# Nanobody variants against a glycosyl hydrolase family 31 domain

A surface that mixes exposed hydrophobic side chains with acidic and basic ones poses a chemical problem: a binder must cover the nonpolar patches without burying charges unpaired. The site studied here, on a glycosyl hydrolase family 31 C-terminal domain-containing protein from Euteleostomi, spread such a mixture across helices, strands and loops. All structures and changes in binding were computed, not measured.

Target sequence: MQFSIPPWLYDKEVVEIAQKFTELHESLVAPLLLELAGEVTDTGDPIIRPIWWISPRDAATHRIDSQFLIGDTLMVAPVLEMGKQERDVYLPAGKWRSYKGELFEKTPVLLTDYPVDLDEVAYFLWVS

Starting nanobody: EVQLLESGGGEVQPGGSLRLSCAASGFTGITLMESWYRQAPGKQREWVSVIDIFGYTRYAESVKGRFTISRDNAKNTLYLQMSSLRAEDTAVYYCTSVELHRDYGGYFDDYWGQGTLVTVKP

Computed backbone of the complex, before any changes:
């Protein structure tokens, strides 16, 4: 009897978006993935994580499936609806820099109708 | 030690132009994006512009069409060319940089210069 079960499940759409994001932002994501590959080998933690991973006590993060993390520090918030140029973005507690260079320090916060141009993938960097 | 040093600020008449410079040194990570921020007296810091590692630029709506961000890689210097200046552009302008450090899992640091004052006379 075969009993191999994947250790985690990801929405297929989220995995495809993360792959496209990685291809578009190789200078950002490739160095981070190199560091995470060592961590995954040691810990078994996934590279792509739900946002509750870093804020498990924040109930708002438990129902968000349209944002995801690469590691602990890079959060991706793609616009999922074709033609739409905005989305709500939840930033858990922390200091975040957007892909536009915007600094968000008063967190957690919900950014309503956050503008994202058609050819962009919104991302946020947890900064120390 | 990372250092960001702004220069080029000063007094200018409305409609005038200035070019701000930010000399960068001491980087040990990967520079992901460089930005200009400004802070007017009594106001919160306001994002102005960004240039990423690929050279793509974005601007705040209040400065779009009037300001141009650029970088000279040979001199490791970031620029903000400001034109058609208005009184509301009066502020201390800060250069900032976000770097990825590849130590143990990777992390991002946020560096800021000390600022340079731009005054647009009424």
């Amino acid at each position: 009897m075969q009993f191999s079960i994947p250790p985690w499940l990801y929405d297929k759409e989220v995995v495809e978006i993360a792959q496209k994001f990685t291809e578009l932002h190789e200078s950002l994501v490739a160095p981070l993935l190199l560091e995470l590959a060592g961590e995954v080998t040691d810990t078994g933690d996934p590279i792509i994580r739900p946002i509750w991973w870093i804020s498990p006590r924040d109930a708002a993060t438990h129902r968000i499936d349209s944002q995801f993390l690469i590691g602990d520090t890079l959060m991706v918030a793609p616009v999922l609806e074709m033609g739409k140029q905005e989305r709500d973005v939840y930033l858990p507690a922390g200091k975040w820099r957007s892909y536009k260079g915007e600094l968000f320090e008063k967190t957690p916060v919900l950014l309503t109708d956050y503008p994202v141009d058609l050819d962009e993938v919104a991302y946020f960097l947890w900064v120390s | 030690e990372v250092q960001l040093l702004e220069s080029g600020g000063g007094e200018v008449q409305p409609g005038g132009s200035l070019r701000l410079s930010c000399a960068a040194s001491g980087f040990t990570g990967i520079t992901l994006m460089e930005s200009w921020y400004r802070q007017a007296p009594g106001k919160q810091r306001e994002w102005v512009s960004v240039i990423d590692i690929f050279g793509y630029t974005r601007y705040a709506e209040s400065v779009k069409g009037r300001f141009t961000i650029s970088r000279d890689n040979a001199k490791n210097t970031l620029y903000l060319q400001m034109s058609s200046l208005r009184a509301e552009d009066t502020a201390v302008y800060y250069c900032t940089s976000v770097e990825l450090h590849r130590d143990y899992g990777g992390y991002f640091d946020d560096y800021w210069g000390q600022g340079t004052l731009v005054t647009v006379k009424p």

Numbering is sequential along each chain, and all edits refer to the nanobody. Each variant was built from and compared with the current lead, initially the starting design.

## 1. M33I, F54S, V98L

M33 in CDR1 lay against target Y99, F54 in CDR2 against S27, and V98 in CDR3 against R97. Together, the edits were predicted to destabilize the complex. L98 added target L125 and V127, but I33 made only marginal contacts and S54 none that persisted, losses that probably outweighed the gain.

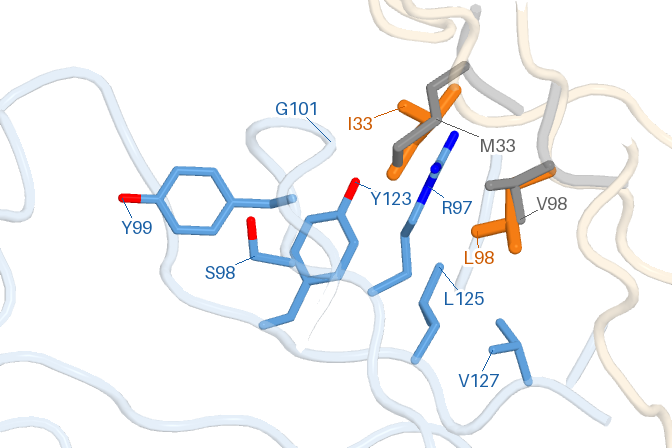
M33I and V98L near target R97, Y99 and L125, with old side chains gray, new ones orange and target residues blue. Only one of the repeated predictions is pictured each time, with dashes for its possible hydrogen bonds; a bond that most other predictions lack is treated as absent in the text.

## 2. F54Y, D110F

F54 touched target S27, while D110 in CDR3 formed a salt bridge with target R97 and contacted V127. Strong destabilization was predicted. The variant could not be placed reliably, but phenylalanine cannot form a salt bridge, which may have contributed.

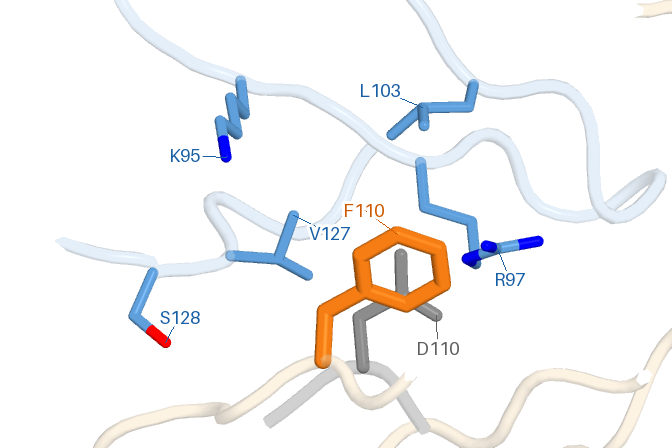
D110F near target K95, R97 and V127.

## 3. V98F, G105Y, F108L

Within CDR3, V98 contacted target R97, G105 grazed the region around target E35, and F108 covered target L28, T73 and L125. This combination was predicted to destabilize the complex severely. No dependable structure emerged, so crowding by the new aromatic rings remained a conjecture.

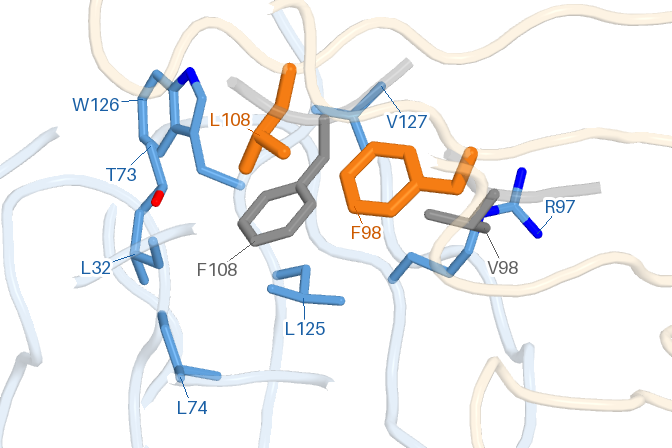
F108L and V98F near target T73, R97 and L125.

## 4. V50E, R58K

Both CDR2 residues rested on target K100, and R58 also formed salt bridges with target D117 and E120. The predicted complex was far less stable. Its geometry was uncertain, though burying a carboxylate in place of valine may have been costly.

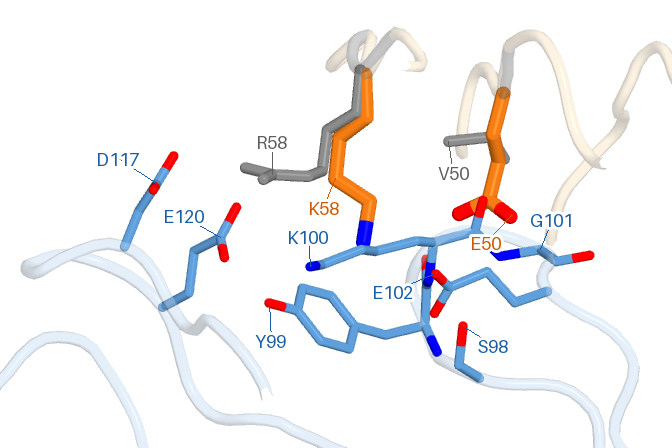
R58K and V50E, overlaid on the current lead's pose, near target K100, D117 and E120.

## 5. I30T, F108E, D110N

I30 in CDR1 touched target P31, F108 covered the patch around target L125, and D110 paired with target R97. The edits were predicted to destabilize the complex greatly. New contacts could not be assigned; losing two hydrophobic side chains and a salt bridge was a plausible cause.

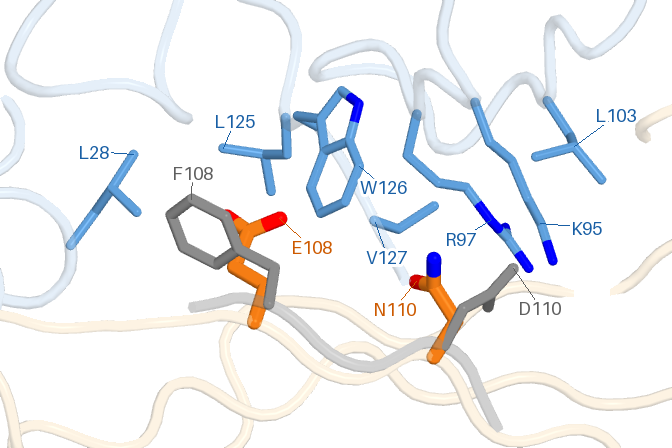
F108E and D110N, overlaid on the current lead's pose, near target L28, R97 and L125.

## 6. G106D, F108Y, D109S

In CDR3, G106 skimmed target L32, E35 and T73, F108 covered target L28, T73 and L125, and D109 hydrogen-bonded to target S128. The prediction was a less stable complex. D106 bonded to the target L32 backbone but approached E35, probably causing repulsion. Y108 no longer reached target L28, and S109 lost the hydrogen bond.

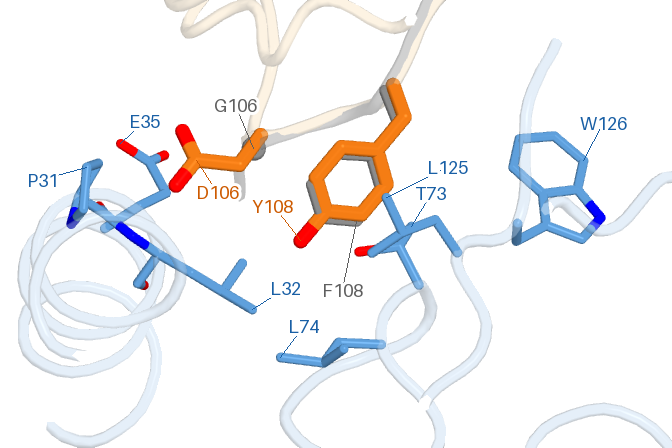
F108Y and G106D near target L32, E35, T73 and L125.

## 7. F54D, R58T

F54 rested on target S27, while R58 bridged target D117 and E120 beside the like-charged K100. The pair was predicted to stabilize the complex, and this variant became the current lead. D54 hydrogen-bonded to target S27, whereas T58 had no lasting contact. A carboxylate plausibly suited serine better than a phenyl ring did, although neither edit was tested alone.

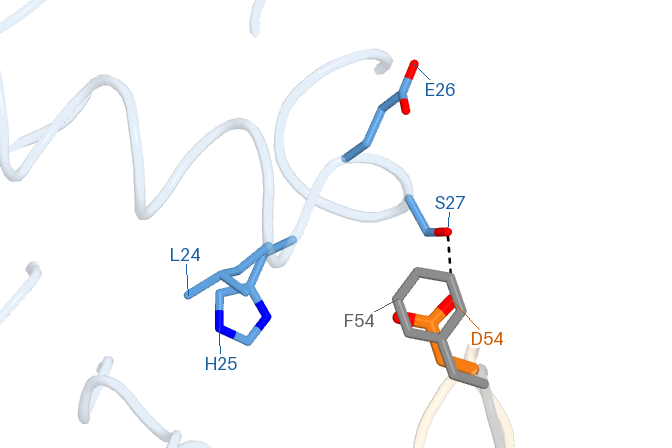
F54D near target H25, E26 and S27.

## 8. T31V, T58R, G105E

T31 in CDR1 and T58 lacked persistent contacts, and the G105 backbone bonded to target E39. Stabilization was predicted, and all three edits were carried forward. The restored R58 paired with target E120 and bonded to the Y99 backbone. Binder E105 formed a backbone hydrogen bond with target E35, against which binder L100 now settled, while V31 remained unengaged. The gain could have come from either CDR2 or CDR3.

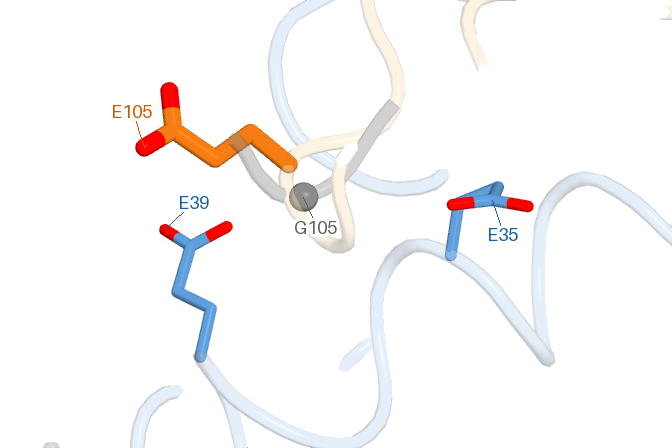
G105E near target E35 and E39.

## 9. S35T, F108L

S35 in CDR1 only brushed target R97 and G101, while F108 covered target L28, L32, T73 and L125. These edits were predicted to stabilize the complex and joined the current lead. T35 hydrogen-bonded to target R97 and contacted G101. L108 fitted against target T73, L125 and V127, retaining backbone bonding to S128, and binder D52 gained a bond to target Y123. The two edits may have seated the nanobody more closely.

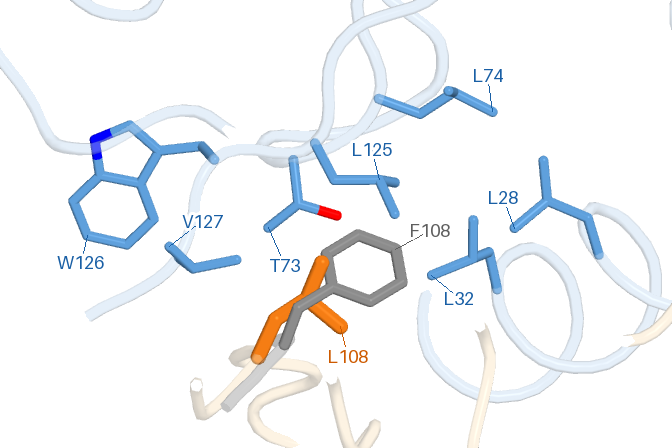
F108L near target T73, L125 and V127.

## 10. V98A, L108P

V98 contacted target R97 and V127, and L108 lay on target T73, L125 and V127. Replacing both was predicted to destabilize the complex. A98 scarcely reached the target, and P108 lost V127 and some backbone bonding to S128, consistent with reduced nonpolar coverage and proline's missing amide hydrogen.

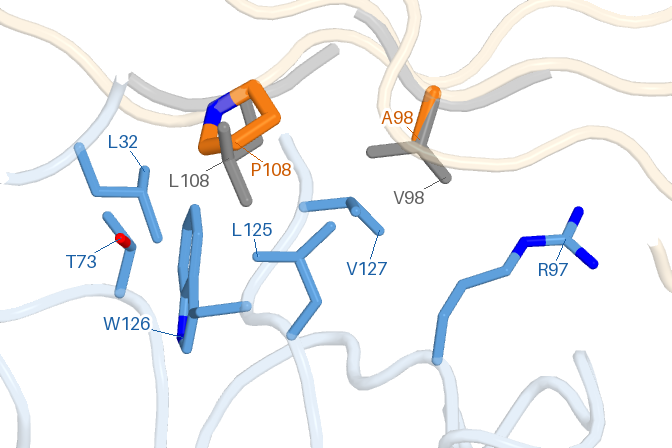
L108P and V98A near target R97, L125 and V127.

## 11. I53L, D110N

I53 in CDR2 touched target S27 and L28, while D110 formed salt bridges with target K95 and R97. A large loss of stability was predicted. L53 kept only target S27, and N110 hydrogen-bonded to R97 without either salt bridge. The neutral amide was probably a poor substitute for the charge, although binder T35, D52 and D54 also lost hydrogen bonds.

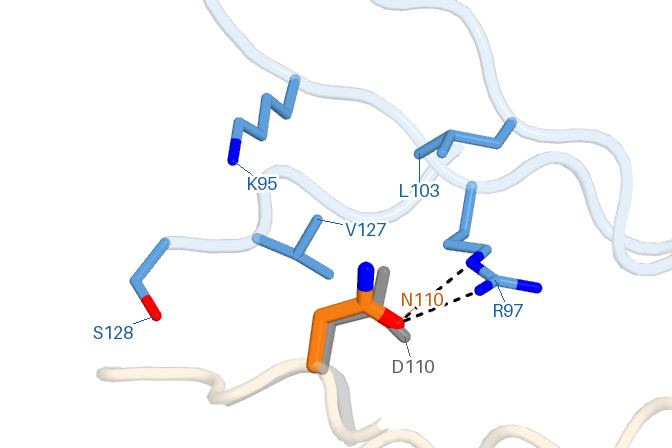
D110N near target K95, R97 and V127.

## 12. R102T, E105H, G106W

All three CDR3 residues made only glancing contact with target E35. The edits were predicted to destabilize the complex. T102 met target E35, H105 disengaged, and W106 spread across target L32, L36 and their neighbors, bonding to E39. These added contacts did not explain the result, but binder T35 lost its bond to target R97 and binder L100 left E35, suggesting displacement.

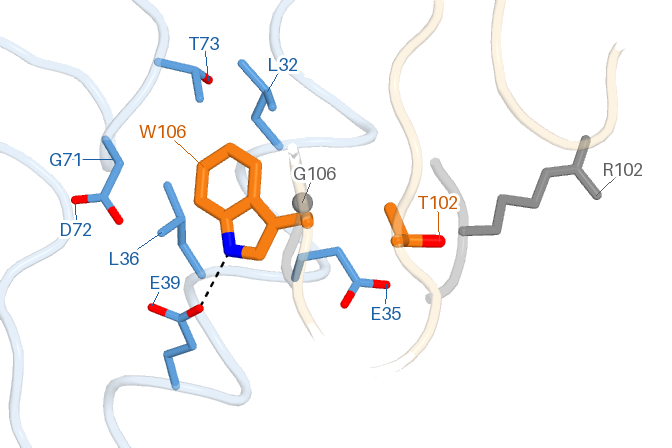
G106W and R102T near target L32, E35, L36 and E39.

## 13. D54Q, G106P

D54 hydrogen-bonded to the target backbone at E26, S27 and L28 and to the S27 side chain; G106 grazed target E35 and T73. The complex was predicted to become less stable. P106 contacted target E35 and L36, but Q54 merely rested on S27. Longer and neutral, glutamine apparently could not reproduce the aspartate's network.

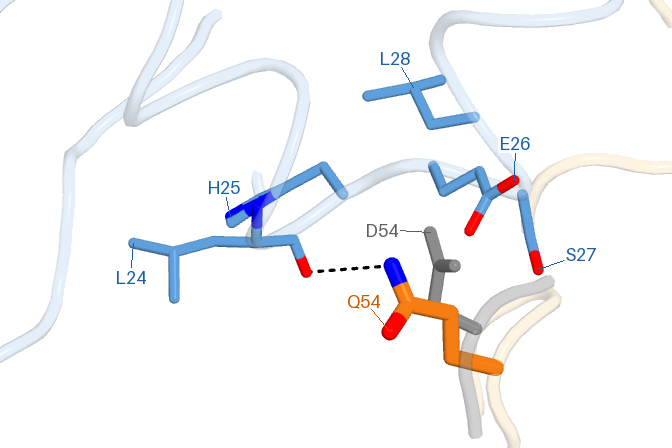
D54Q near target E26, S27 and L28.

## 14. M33G, D109M

M33 lay against target Y99 and Y123, whereas D109 hardly engaged target S128. Destabilization was predicted. M109 remained peripheral, G33 lost contact, and binder T35 and D52 lost their hydrogen bonds. Removing the methionine at position 33 probably left a gap beside the target's tyrosines.

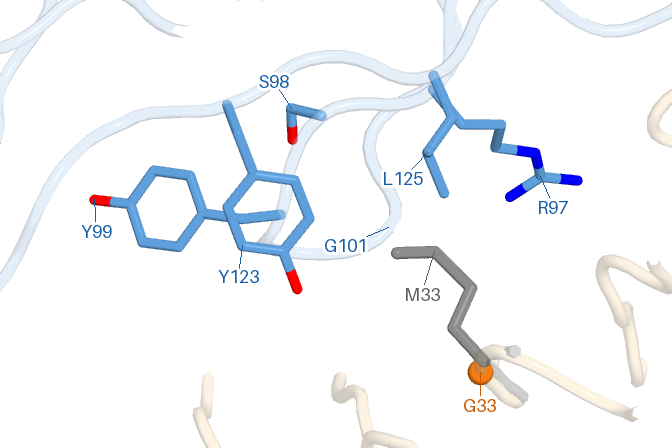
M33G near target Y99 and Y123.

## 15. V98I, R102K

V98 contacted target R97 and V127, and R102 brushed target E35. Predicted stability was essentially unchanged, so the current lead was retained. I98 added target L125 and K102 stayed marginal, while other contacts were both gained and lost. Both edits preserved side-chain character, which likely explained the tolerance.

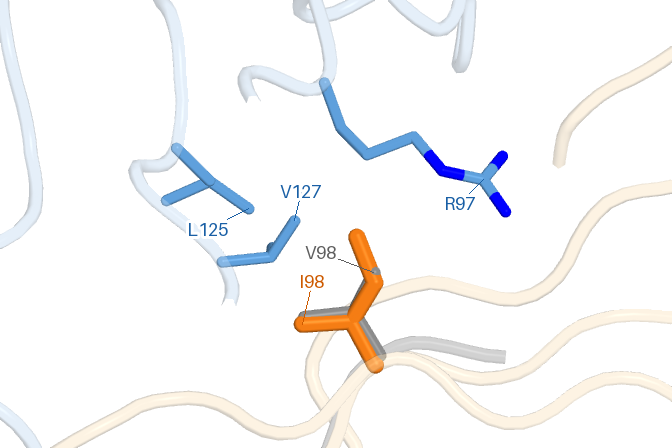
V98I near target R97, L125 and V127.

## 16. V50Q, D110L

V50 sat against target K100 and G101, and D110 paired with target K95 and R97. The edits were predicted to destabilize the complex sharply. No trustworthy binding geometry resulted. Leucine could not complement the basic pair, and glutamine may have fitted poorly in valine's space.

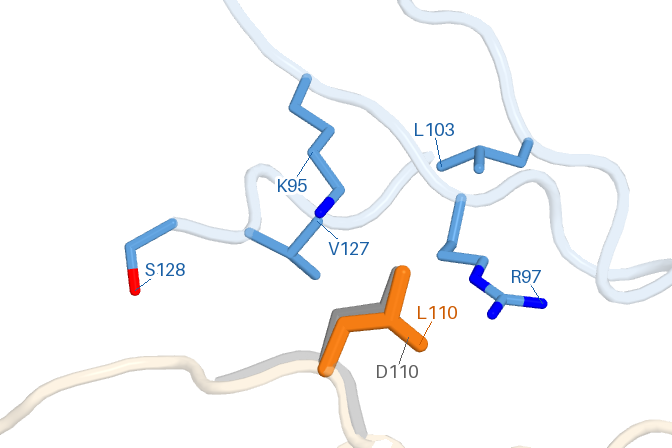
D110L, overlaid on the current lead's pose, near target K95 and R97.

## 17. D54L, D103S, D110N

D54 bonded to target E26 through L28, D103 in CDR3 lay near the like-charged target E35, and D110 bridged target K95 and R97. The predicted destabilization was large. L54 touched target H25 and S27 without hydrogen bonds, S103 disengaged, and N110 bonded to target R97 without salt bridges. Any relief of repulsion at position 103 was probably overwhelmed by these losses.

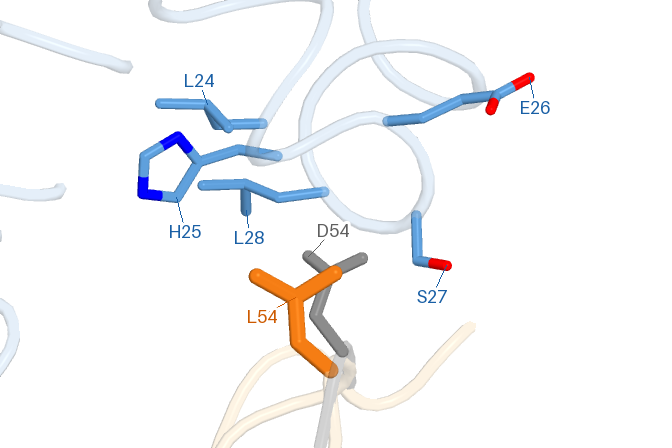
D54L near target H25, S27 and L28.

## What the predictions favored

Variant 9 was the best overall. It differed from the start by T31V, S35T, F54D, G105E and F108L, and was predicted to form a far more stable complex.

Final sequence: EVQLLESGGGEVQPGGSLRLSCAASGFTGIVLMETWYRQAPGKQREWVSVIDIDGYTRYAESVKGRFTISRDNAKNTLYLQMSSLRAEDTAVYYCTSVELHRDYEGYLDDYWGQGTLVTVKP

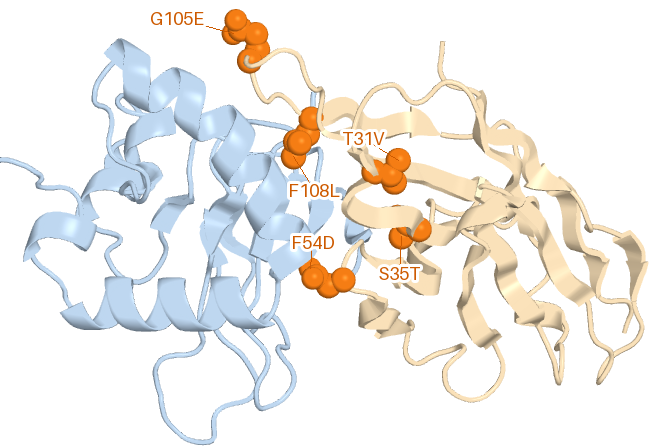
The whole final complex, with the target pale blue, the nanobody pale orange and side chains that differ from the start as orange spheres.

Because edits came in groups, preferences at single positions remained inferences. The predictions favored two aspartates on the binder: D110 against target K95 and R97, and D54 against the target backbone from E26 to L28. They also favored medium-sized nonpolar side chains, with M33 on target Y99 and Y123, V50 on K100 and G101, valine or isoleucine at 98 on R97 and V127, and L108 on T73, L125 and V127. Binder T35 and R58 supplied polar contacts to target R97 and E120, respectively. The unedited framework residues Y37, R45, W47 and W112 extended the interface.

The predictions argued against neutralizing either aspartate, shrinking positions 33 or 98, or placing larger polar side chains at 50. Variants replacing G106 also fared worse despite added contacts, suggesting that extra coverage was of little use when established interactions were lost.